The binder covers a largely helical patch of cyclic pyranopterin monophosphate synthase from Treponema phagedenis, where a nonpolar stretch of helix lies between a charged loop and a pair of lysines. All structures and binding effects described here come from computation, and none has been measured in a laboratory.

Target sequence: MNTLTHFDERGNARMVDISNKSVTKRKAVACGKITMNNNVFEKIKNKEIEKGDVLTVAQVAGIMAAKKTSDLIPMTHPINTEKLALSFELDETEHSVIAVCEAEIYAKTGIEIEVITGVSIALITIYDMVKALDRSMVISDIKLVHKSGGKSGEYNRT

Starting binder, a 65-residue minibinder: MDEREDEFLELARLVFRIAKKNGGVSPITLKYAFKVVEKVFGLDDFGDFDIDELVEEYAEEYEER

Co-folded model of the target and the binder:
Amino acid sequence: MNTLTHFDERGNARMVDISNKSVTKRKAVACGKITMNNNVFEKIKNKEIEKGDVLTVAQVAGIMAAKKTSDLIPMTHPINTEKLALSFELDETEHSVIAVCEAEIYAKTGIEIEVITGVSIALITIYDMVKALDRSMVISDIKLVHKSGGKSGEYNRT
Amino acid sequence: MDEREDEFLELARLVFRIAKKNGGVSPITLKYAFKVVEKVFGLDDFGDFDIDELVEEYAEEYEER
Repeated sequence: MNTLTHFDERGNARMVDISNKSVTKRKAVACGKITMNNNVFEKIKNKEIEKGDVLTVAQVAGIMAAKKTSDLIPMTHPINTEKLALSFELDETEHSVIAVCEAEIYAKTGIEIEVITGVSIALITIYDMVKALDRSMVISDIKLVHKSGGKSGEYNRT
Repeated sequence: MDEREDEFLELARLVFRIAKKNGGVSPITLKYAFKVVEKVFGLDDFGDFDIDELVEEYAEEYEER
């Protein structure tokens, strides 16, 4: 396996076929969580943080991180934001924010790292924005949840 | 062409699209979104672009109602 970018005589990037892999439609989903004290959790839930809507800011950061990671993968189609999504779920029992990142592309390689990166940066952004309110927050459980579309087939976490 | 202007415009479009999908956001949220992208990705050279003006234009458009 090698780096595949070539340029034509006008400077346009030309993807060079990776000799033993086909371009397929690939999906991946990752998740992770950040757990915090109840006071911080309620403030995030009710959008009461002075720095603005923490989850919206973290969503921007995570999507940017996933997009910048995918810029390094040869032979990818352009990904618009509608095929790259990052969202949050609130777990009121644990006082945790669960990030979920999903992407689809046409590529010769998977996008597992891109969605994991997106989740990771989103959670770190939440931590950074509210760390003055809770130094004991824990980022945990960053993991691949689902992938499909490669030679190894489908993976679903149980 | 000016690659830095293109990168800034793509970032701005992304931020505004996310904000719109989230039902609109406050100017402070927008400023922090740009600030986080600058900090995390080393895009600290937006001094040629007036982020405050863009945020004010967004606030007028989406809070105009």

The binder's first helix lays Leu11, Leu14 and Ile18 against the target's Gln59, Val60, Ile63 and Met64, while its Asn22 hydrogen-bonds to target Thr56 and Gln59. Its second helix runs from Thr29, beside target Asp53, to Phe41, beside target Lys68. Every substitution below is in the binder, and each variant is compared with the working design, the best one so far.

Ala33→Leu is predicted to weaken binding. The alanine, in the second helix, rests against target Val60, and with leucine there the binder has no reliable placement. The larger side chain probably does not fit between the two proteins. Alanine stays.

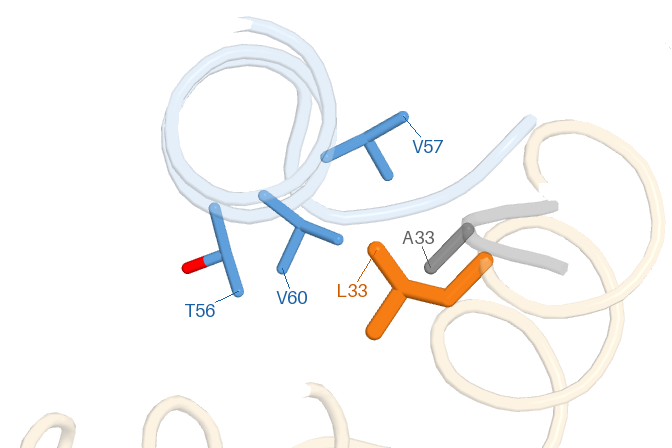
Ala33→Leu beside target Thr56, Val57 and Val60, with the old side chain in gray, the new one in orange and target residues in blue. Dashes in these pictures mark polar contacts in a single prediction; the text goes by what most predictions agree on, which may be fewer bonds.

Ile18→Thr leaves the score about level. Threonine keeps isoleucine's contacts with target Gln59 and Val60 but no longer reaches Ile63, which suggests that this contact is dispensable. With nothing gained overall, the working design keeps Ile18.

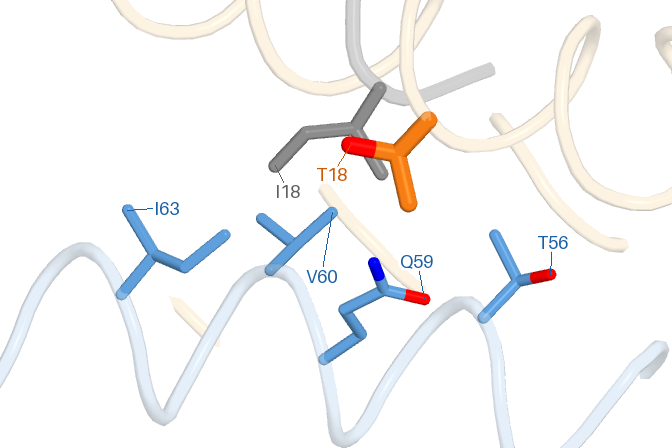
Ile18→Thr near target Thr56, Gln59, Val60 and Ile63.

With Thr29→Ala, the modelled interface deteriorates. The threonine hydrogen-bonds to the backbone of target Asp53 and nestles against Asp53 and Thr56. Alanine has no hydroxyl for that bond, and the variant finds no dependable binding position, so Thr29 is retained as a likely anchor.

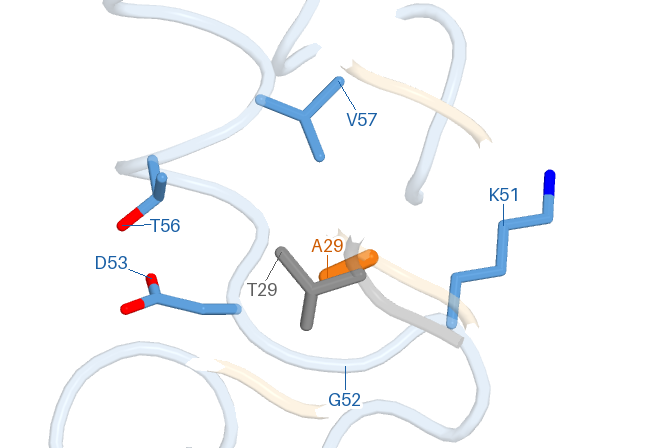
Thr29→Ala near target Lys51, Gly52, Asp53, Thr56 and Val57.

Lys21→Ile, Ile28→Val and Lys39→Arg together make little difference to predicted binding. Position 21 gives up a faint contact with target Glu82, Val28 settles against target Lys51, and Arg39 forms a salt bridge with target Asp128. A new charge pair does not guarantee a net gain, and the set is dropped.

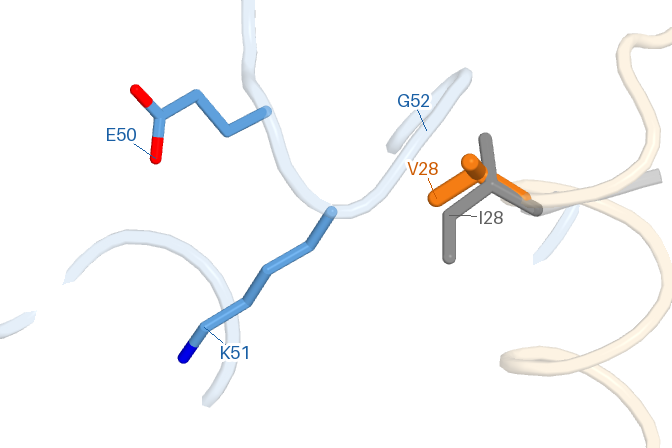
Ile28→Val beside target Glu50, Lys51 and Gly52.

Tyr32→Thr is predicted to strengthen binding. Tyrosine simply leans on target Lys51, whereas threonine also hydrogen-bonds to that residue's backbone and touches Val57. Its short, branched side chain seems to suit the junction of loop and helix. Elsewhere, binder Glu10 gains a salt bridge with target Lys67. Thr32 joins the working design.

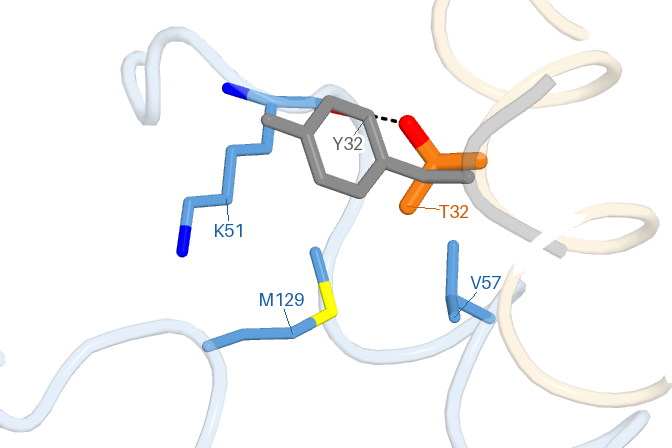
Tyr32→Thr among target Lys51, Val57 and Met129.

A variant with Val25→Ala, Pro27→Lys and Thr32→Glu scores much like the working design. Neither Ala25 nor Lys27 engages the target steadily. Glu32 keeps the contact with target Val57 but loses the bond to Lys51, while binder Val36 and Val40 pick up target Ala61 and Lys68. These shifts may offset each other, and none of the substitutions is kept.

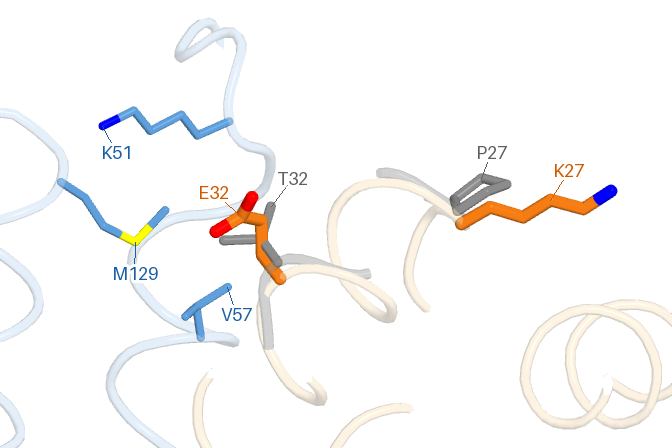
Thr32→Glu and Pro27→Lys, shown with target Lys51, Val57 and Met129.

The combination of Val15→Ile, Ala33→Met and Phe41→Tyr is inferior by the score. Ile15 still meets target Val60, Met33 extends to target Thr56, and Tyr41 adds hydrogen bonds to the backbone of target Ala61 and Ala65. Binder Ile28 loses touch with target Lys51, but the mostly richer contacts do not explain the decline. Crowding at position 33 is possible, as with leucine. All three are discarded.

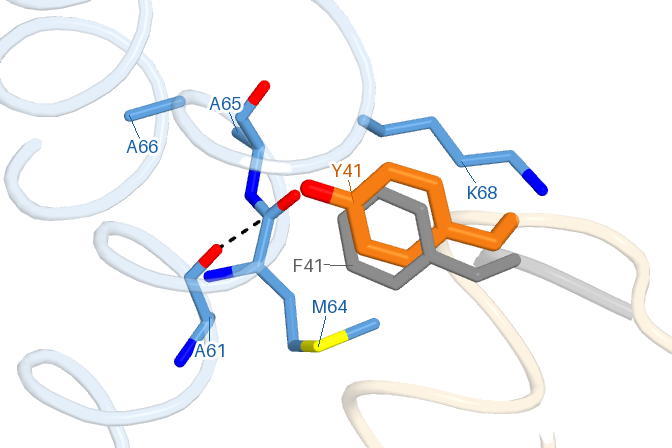
Phe41→Tyr near target Ala61, Met64, Ala65, Ala66 and Lys68.

With Gly24→Ser and Val40→Phe, the binder is predicted to bind better. Neither old residue has a lasting contact with the target. In the binder's loop, Ser24 now hydrogen-bonds to target Lys47 and Asp53, and nearby Asn22 gains a backbone hydrogen bond with Lys47. In the second helix, Phe40 covers target Ala61, Ile121, Ile124 and Thr125. A hydroxyl suits the charged site and a ring the mostly nonpolar one, though their shares of the gain cannot be separated. Both are carried forward.

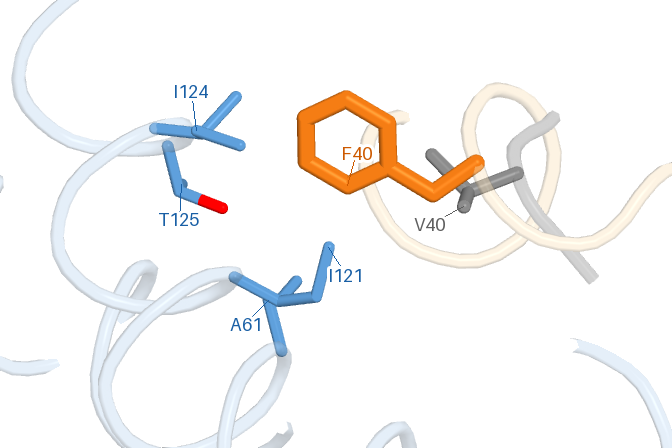
Val40→Phe against target Ala61, Ile121, Ile124 and Thr125.

Glu10→Leu, Asn22→Gln and Val37→Arg are predicted to weaken binding sharply, and no credible complex emerges. Glu10 has no steady contact at this stage, but Asn22 bonds with target Lys47, Thr56 and Gln59, and Val37 lies on target Met64. A longer amide could upset those bonds, and arginine brings charge to a greasy spot. Either might be responsible, and the working design is unchanged.

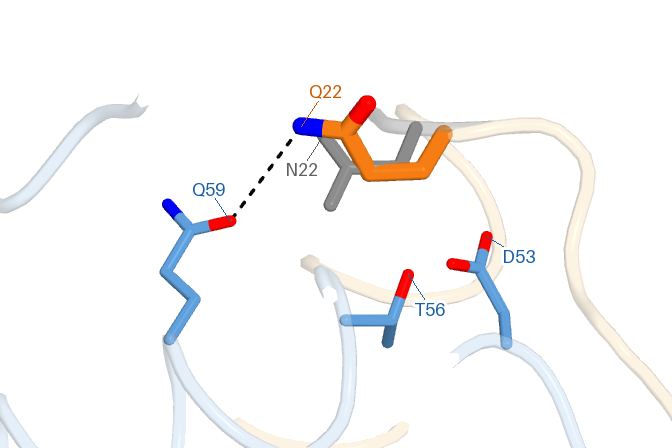
Asn22→Gln near target Asp53, Thr56 and Gln59.

Thr32→Gln has no clear effect on the score. Glutamine touches target Val57 but gives up threonine's contacts with Lys51 and Met129, while binder Ala33 and Val36 close on target Val60. As with glutamate, the backbone bond to Lys51 appears replaceable when nearby packing adjusts. Threonine remains.

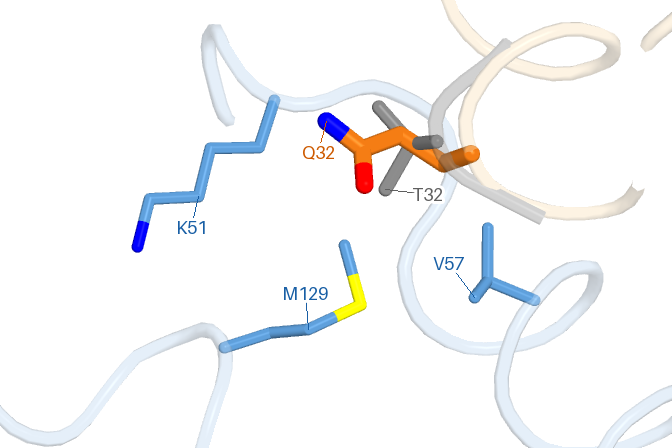
Thr32→Gln among target Lys51, Val57 and Met129.

Given Ile18→Trp and Ala33→Phe, the modelled interface deteriorates badly. Ile18 sits against target Gln59 and Val60, and Ala33 only grazes Val57. With two large rings in their places, the binder cannot be positioned with any certainty, plausibly because they hold it off the target helix. Neither is adopted.

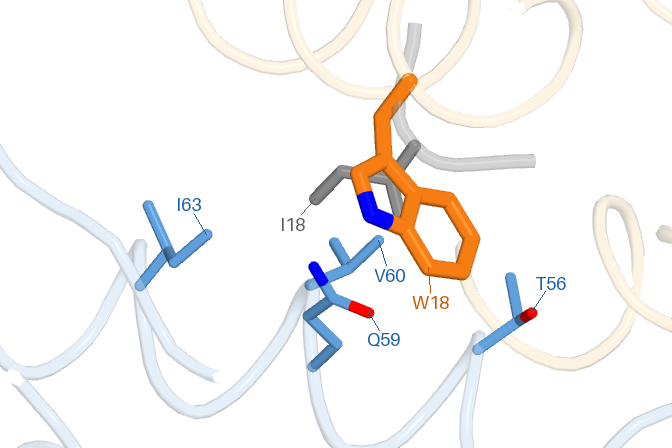
Ile18→Trp, overlaid on the earlier design's pose, with target Thr56, Gln59, Val60 and Ile63.

Asp2→Thr with Ile28→Lys leaves predicted binding essentially unchanged. Position 2 makes no regular target contact in either form. Lys28 merely brushes target Glu50, Lys51 and Gly52, where isoleucine rests on Lys51, so this edge position seems tolerant. The pair is set aside.

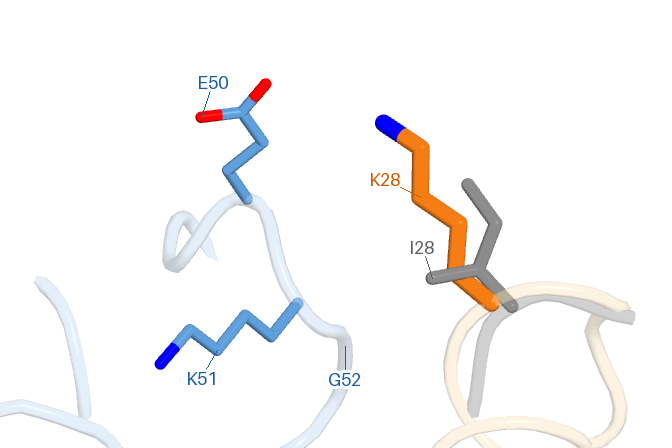
Ile28→Lys beside target Glu50, Lys51 and Gly52.

The variant carrying Ala19→Lys, Thr32→Lys and Phe40→Leu is markedly inferior by the score. Lys19 loses alanine's slight touch on target Thr56, Lys32 loses the bond to target Lys51, and Leu40 scarcely reaches the patch that phenylalanine covers. Binder Asn22 and Ser24 also lose their bonds to target Lys47, and Ser24 its bond to Asp53. Both ends of the interface appear to loosen, and the variant is rejected.

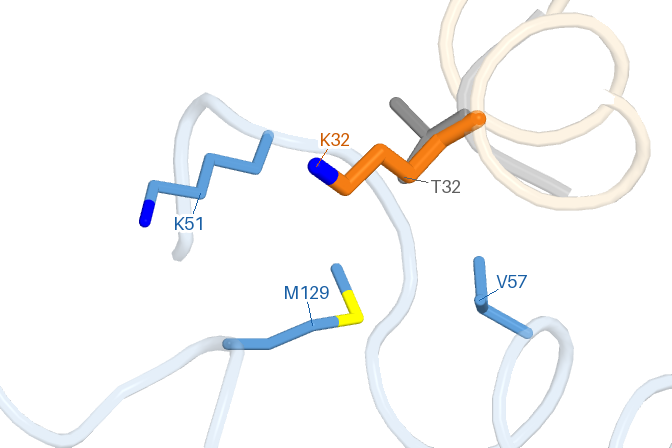
Thr32→Lys among target Lys51, Val57 and Met129.

Val15→Phe plus Thr32→Ile is predicted to bind much worse, with no trustworthy arrangement of the two chains. Isoleucine cannot make threonine's bond to target Lys51, but other variants lose that bond at little cost. A ring crowding target Val60, where Val15 sits, is therefore a reasonable but untested suspect. Neither substitution is kept.

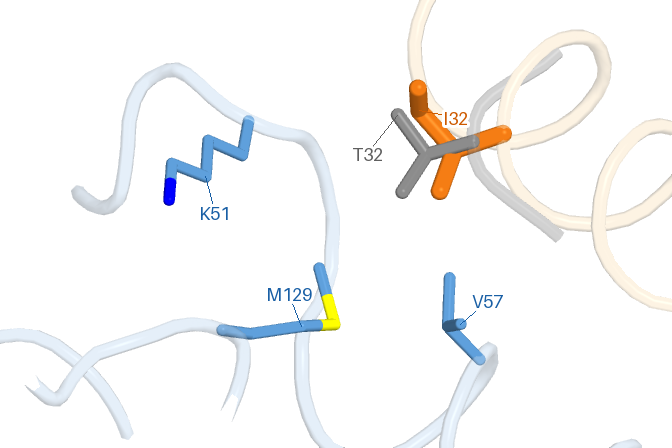
Thr32→Ile among target Lys51, Val57 and Met129.

Leu11→Glu, Val15→Ala and Ile28→Lys give a variant that is superior by the score. Glu11 preserves leucine's packing against target Met64 and adds a salt bridge to Lys67. The smaller Ala15 still touches target Val60, and Lys28 again only skims the target loop. Binder Leu14 leaves target Ile63 and Met64, while Phe40 gains Met64 and Ala65. Since Lys28 looked neutral before, the first-helix changes are the likelier contributors. All three enter the working design.

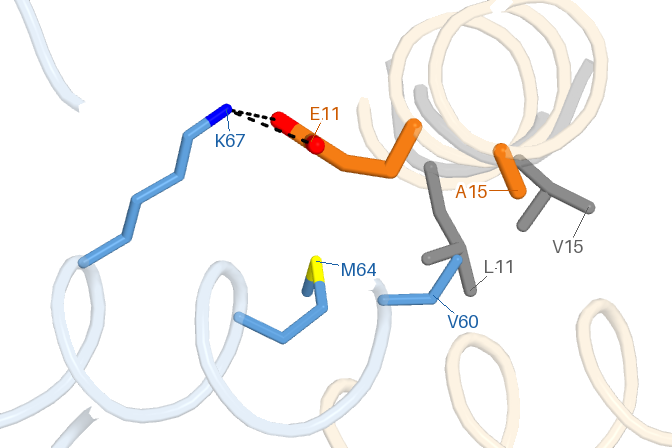
Leu11→Glu and Val15→Ala facing target Val60, Met64 and Lys67.

Ser24→Phe causes a large drop in predicted binding. Serine hydrogen-bonds to target Lys47, Asp53 and Thr56, whereas the ring only leans on Lys47, and the backbone bond between binder Asn22 and Lys47 disappears too. This single substitution argues that the site favors a small polar residue. Ser24 stays.

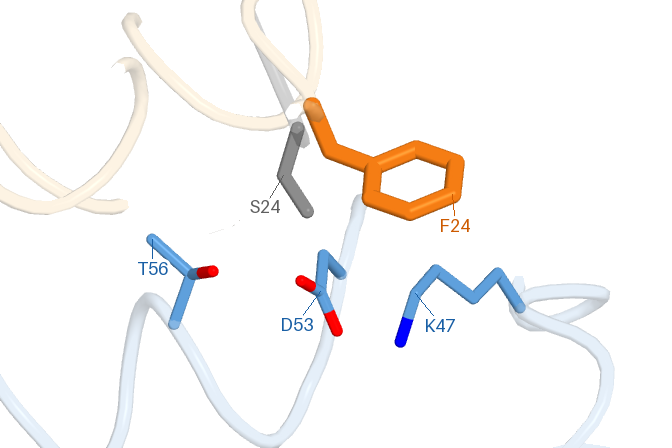
Ser24→Phe near target Lys47, Asp53 and Thr56.

Under Val36→Leu and Phe40→Tyr, the modelled interface deteriorates severely, leaving no convincing bound structure. In the working design, Val36 meets target Ala61, and Phe40 lies on Met64, Ala65 and Lys68. Both replacements add bulk, and tyrosine may also bury a hydroxyl without a partner, but their effects cannot be told apart. Both are dropped.

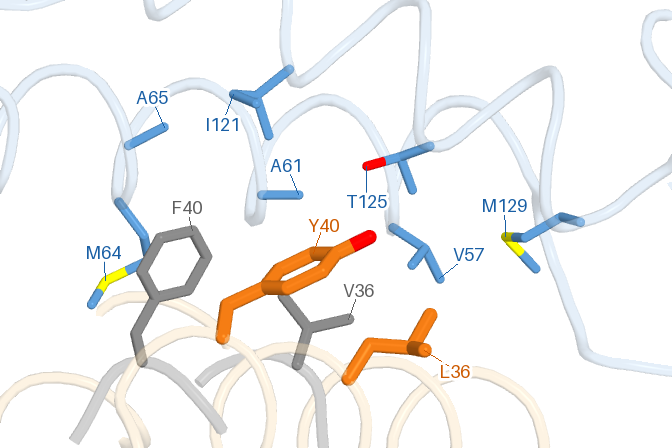
Phe40→Tyr and Val36→Leu, overlaid on the earlier design's pose, with target Val57, Ala61, Met64, Ala65, Ile121, Thr125 and Met129.

The best design overall carries Leu11→Glu, Val15→Ala, Gly24→Ser, Ile28→Lys, Tyr32→Thr and Val40→Phe. It is predicted to bind far better than the starting binder, and its interface is modelled with confidence.

Final sequence: MDEREDEFLEEARLAFRIAKKNGSVSPKTLKTAFKVVEKFFGLDDFGDFDIDELVEEYAEEYEER

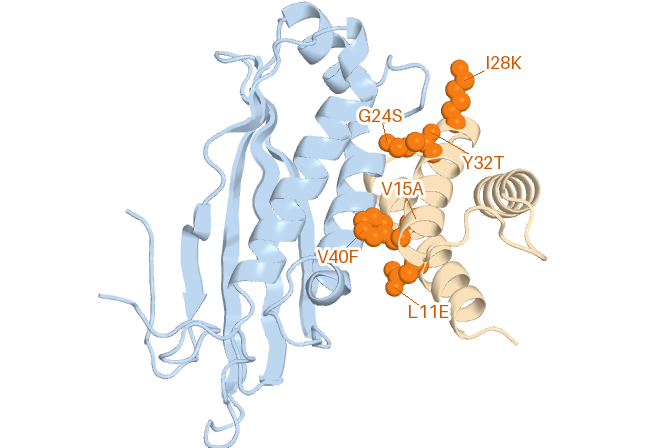
The final complex, with the target in pale blue, the binder in pale orange and side chains that differ from the start as orange spheres.

For this target, the predictions favor compact hydrogen-bonding side chains near the charged loop. Binder Asn22, Ser24 and Thr29 form a network with target Lys47, Asp53, Thr56 and Gln59, and Thr32 reaches the backbone of target Lys51, although glutamine serves about as well there. Along the target helix, they favor modest side chains at binder positions 15, 18, 33 and 36, around target Val60 and Ala61. Binder Val37, Phe40 and Phe41 supply nonpolar cover for target Met64 and its neighbors, and Glu11 offers a negative charge to target Lys67.

The clearest things to avoid, by these predictions, are removing the hydroxyl at binder position 29 and putting bulky residues at 24 or 33. Enlarging positions 15, 18 or 36, or replacing Phe40, also looks risky, though that evidence comes from combined substitutions.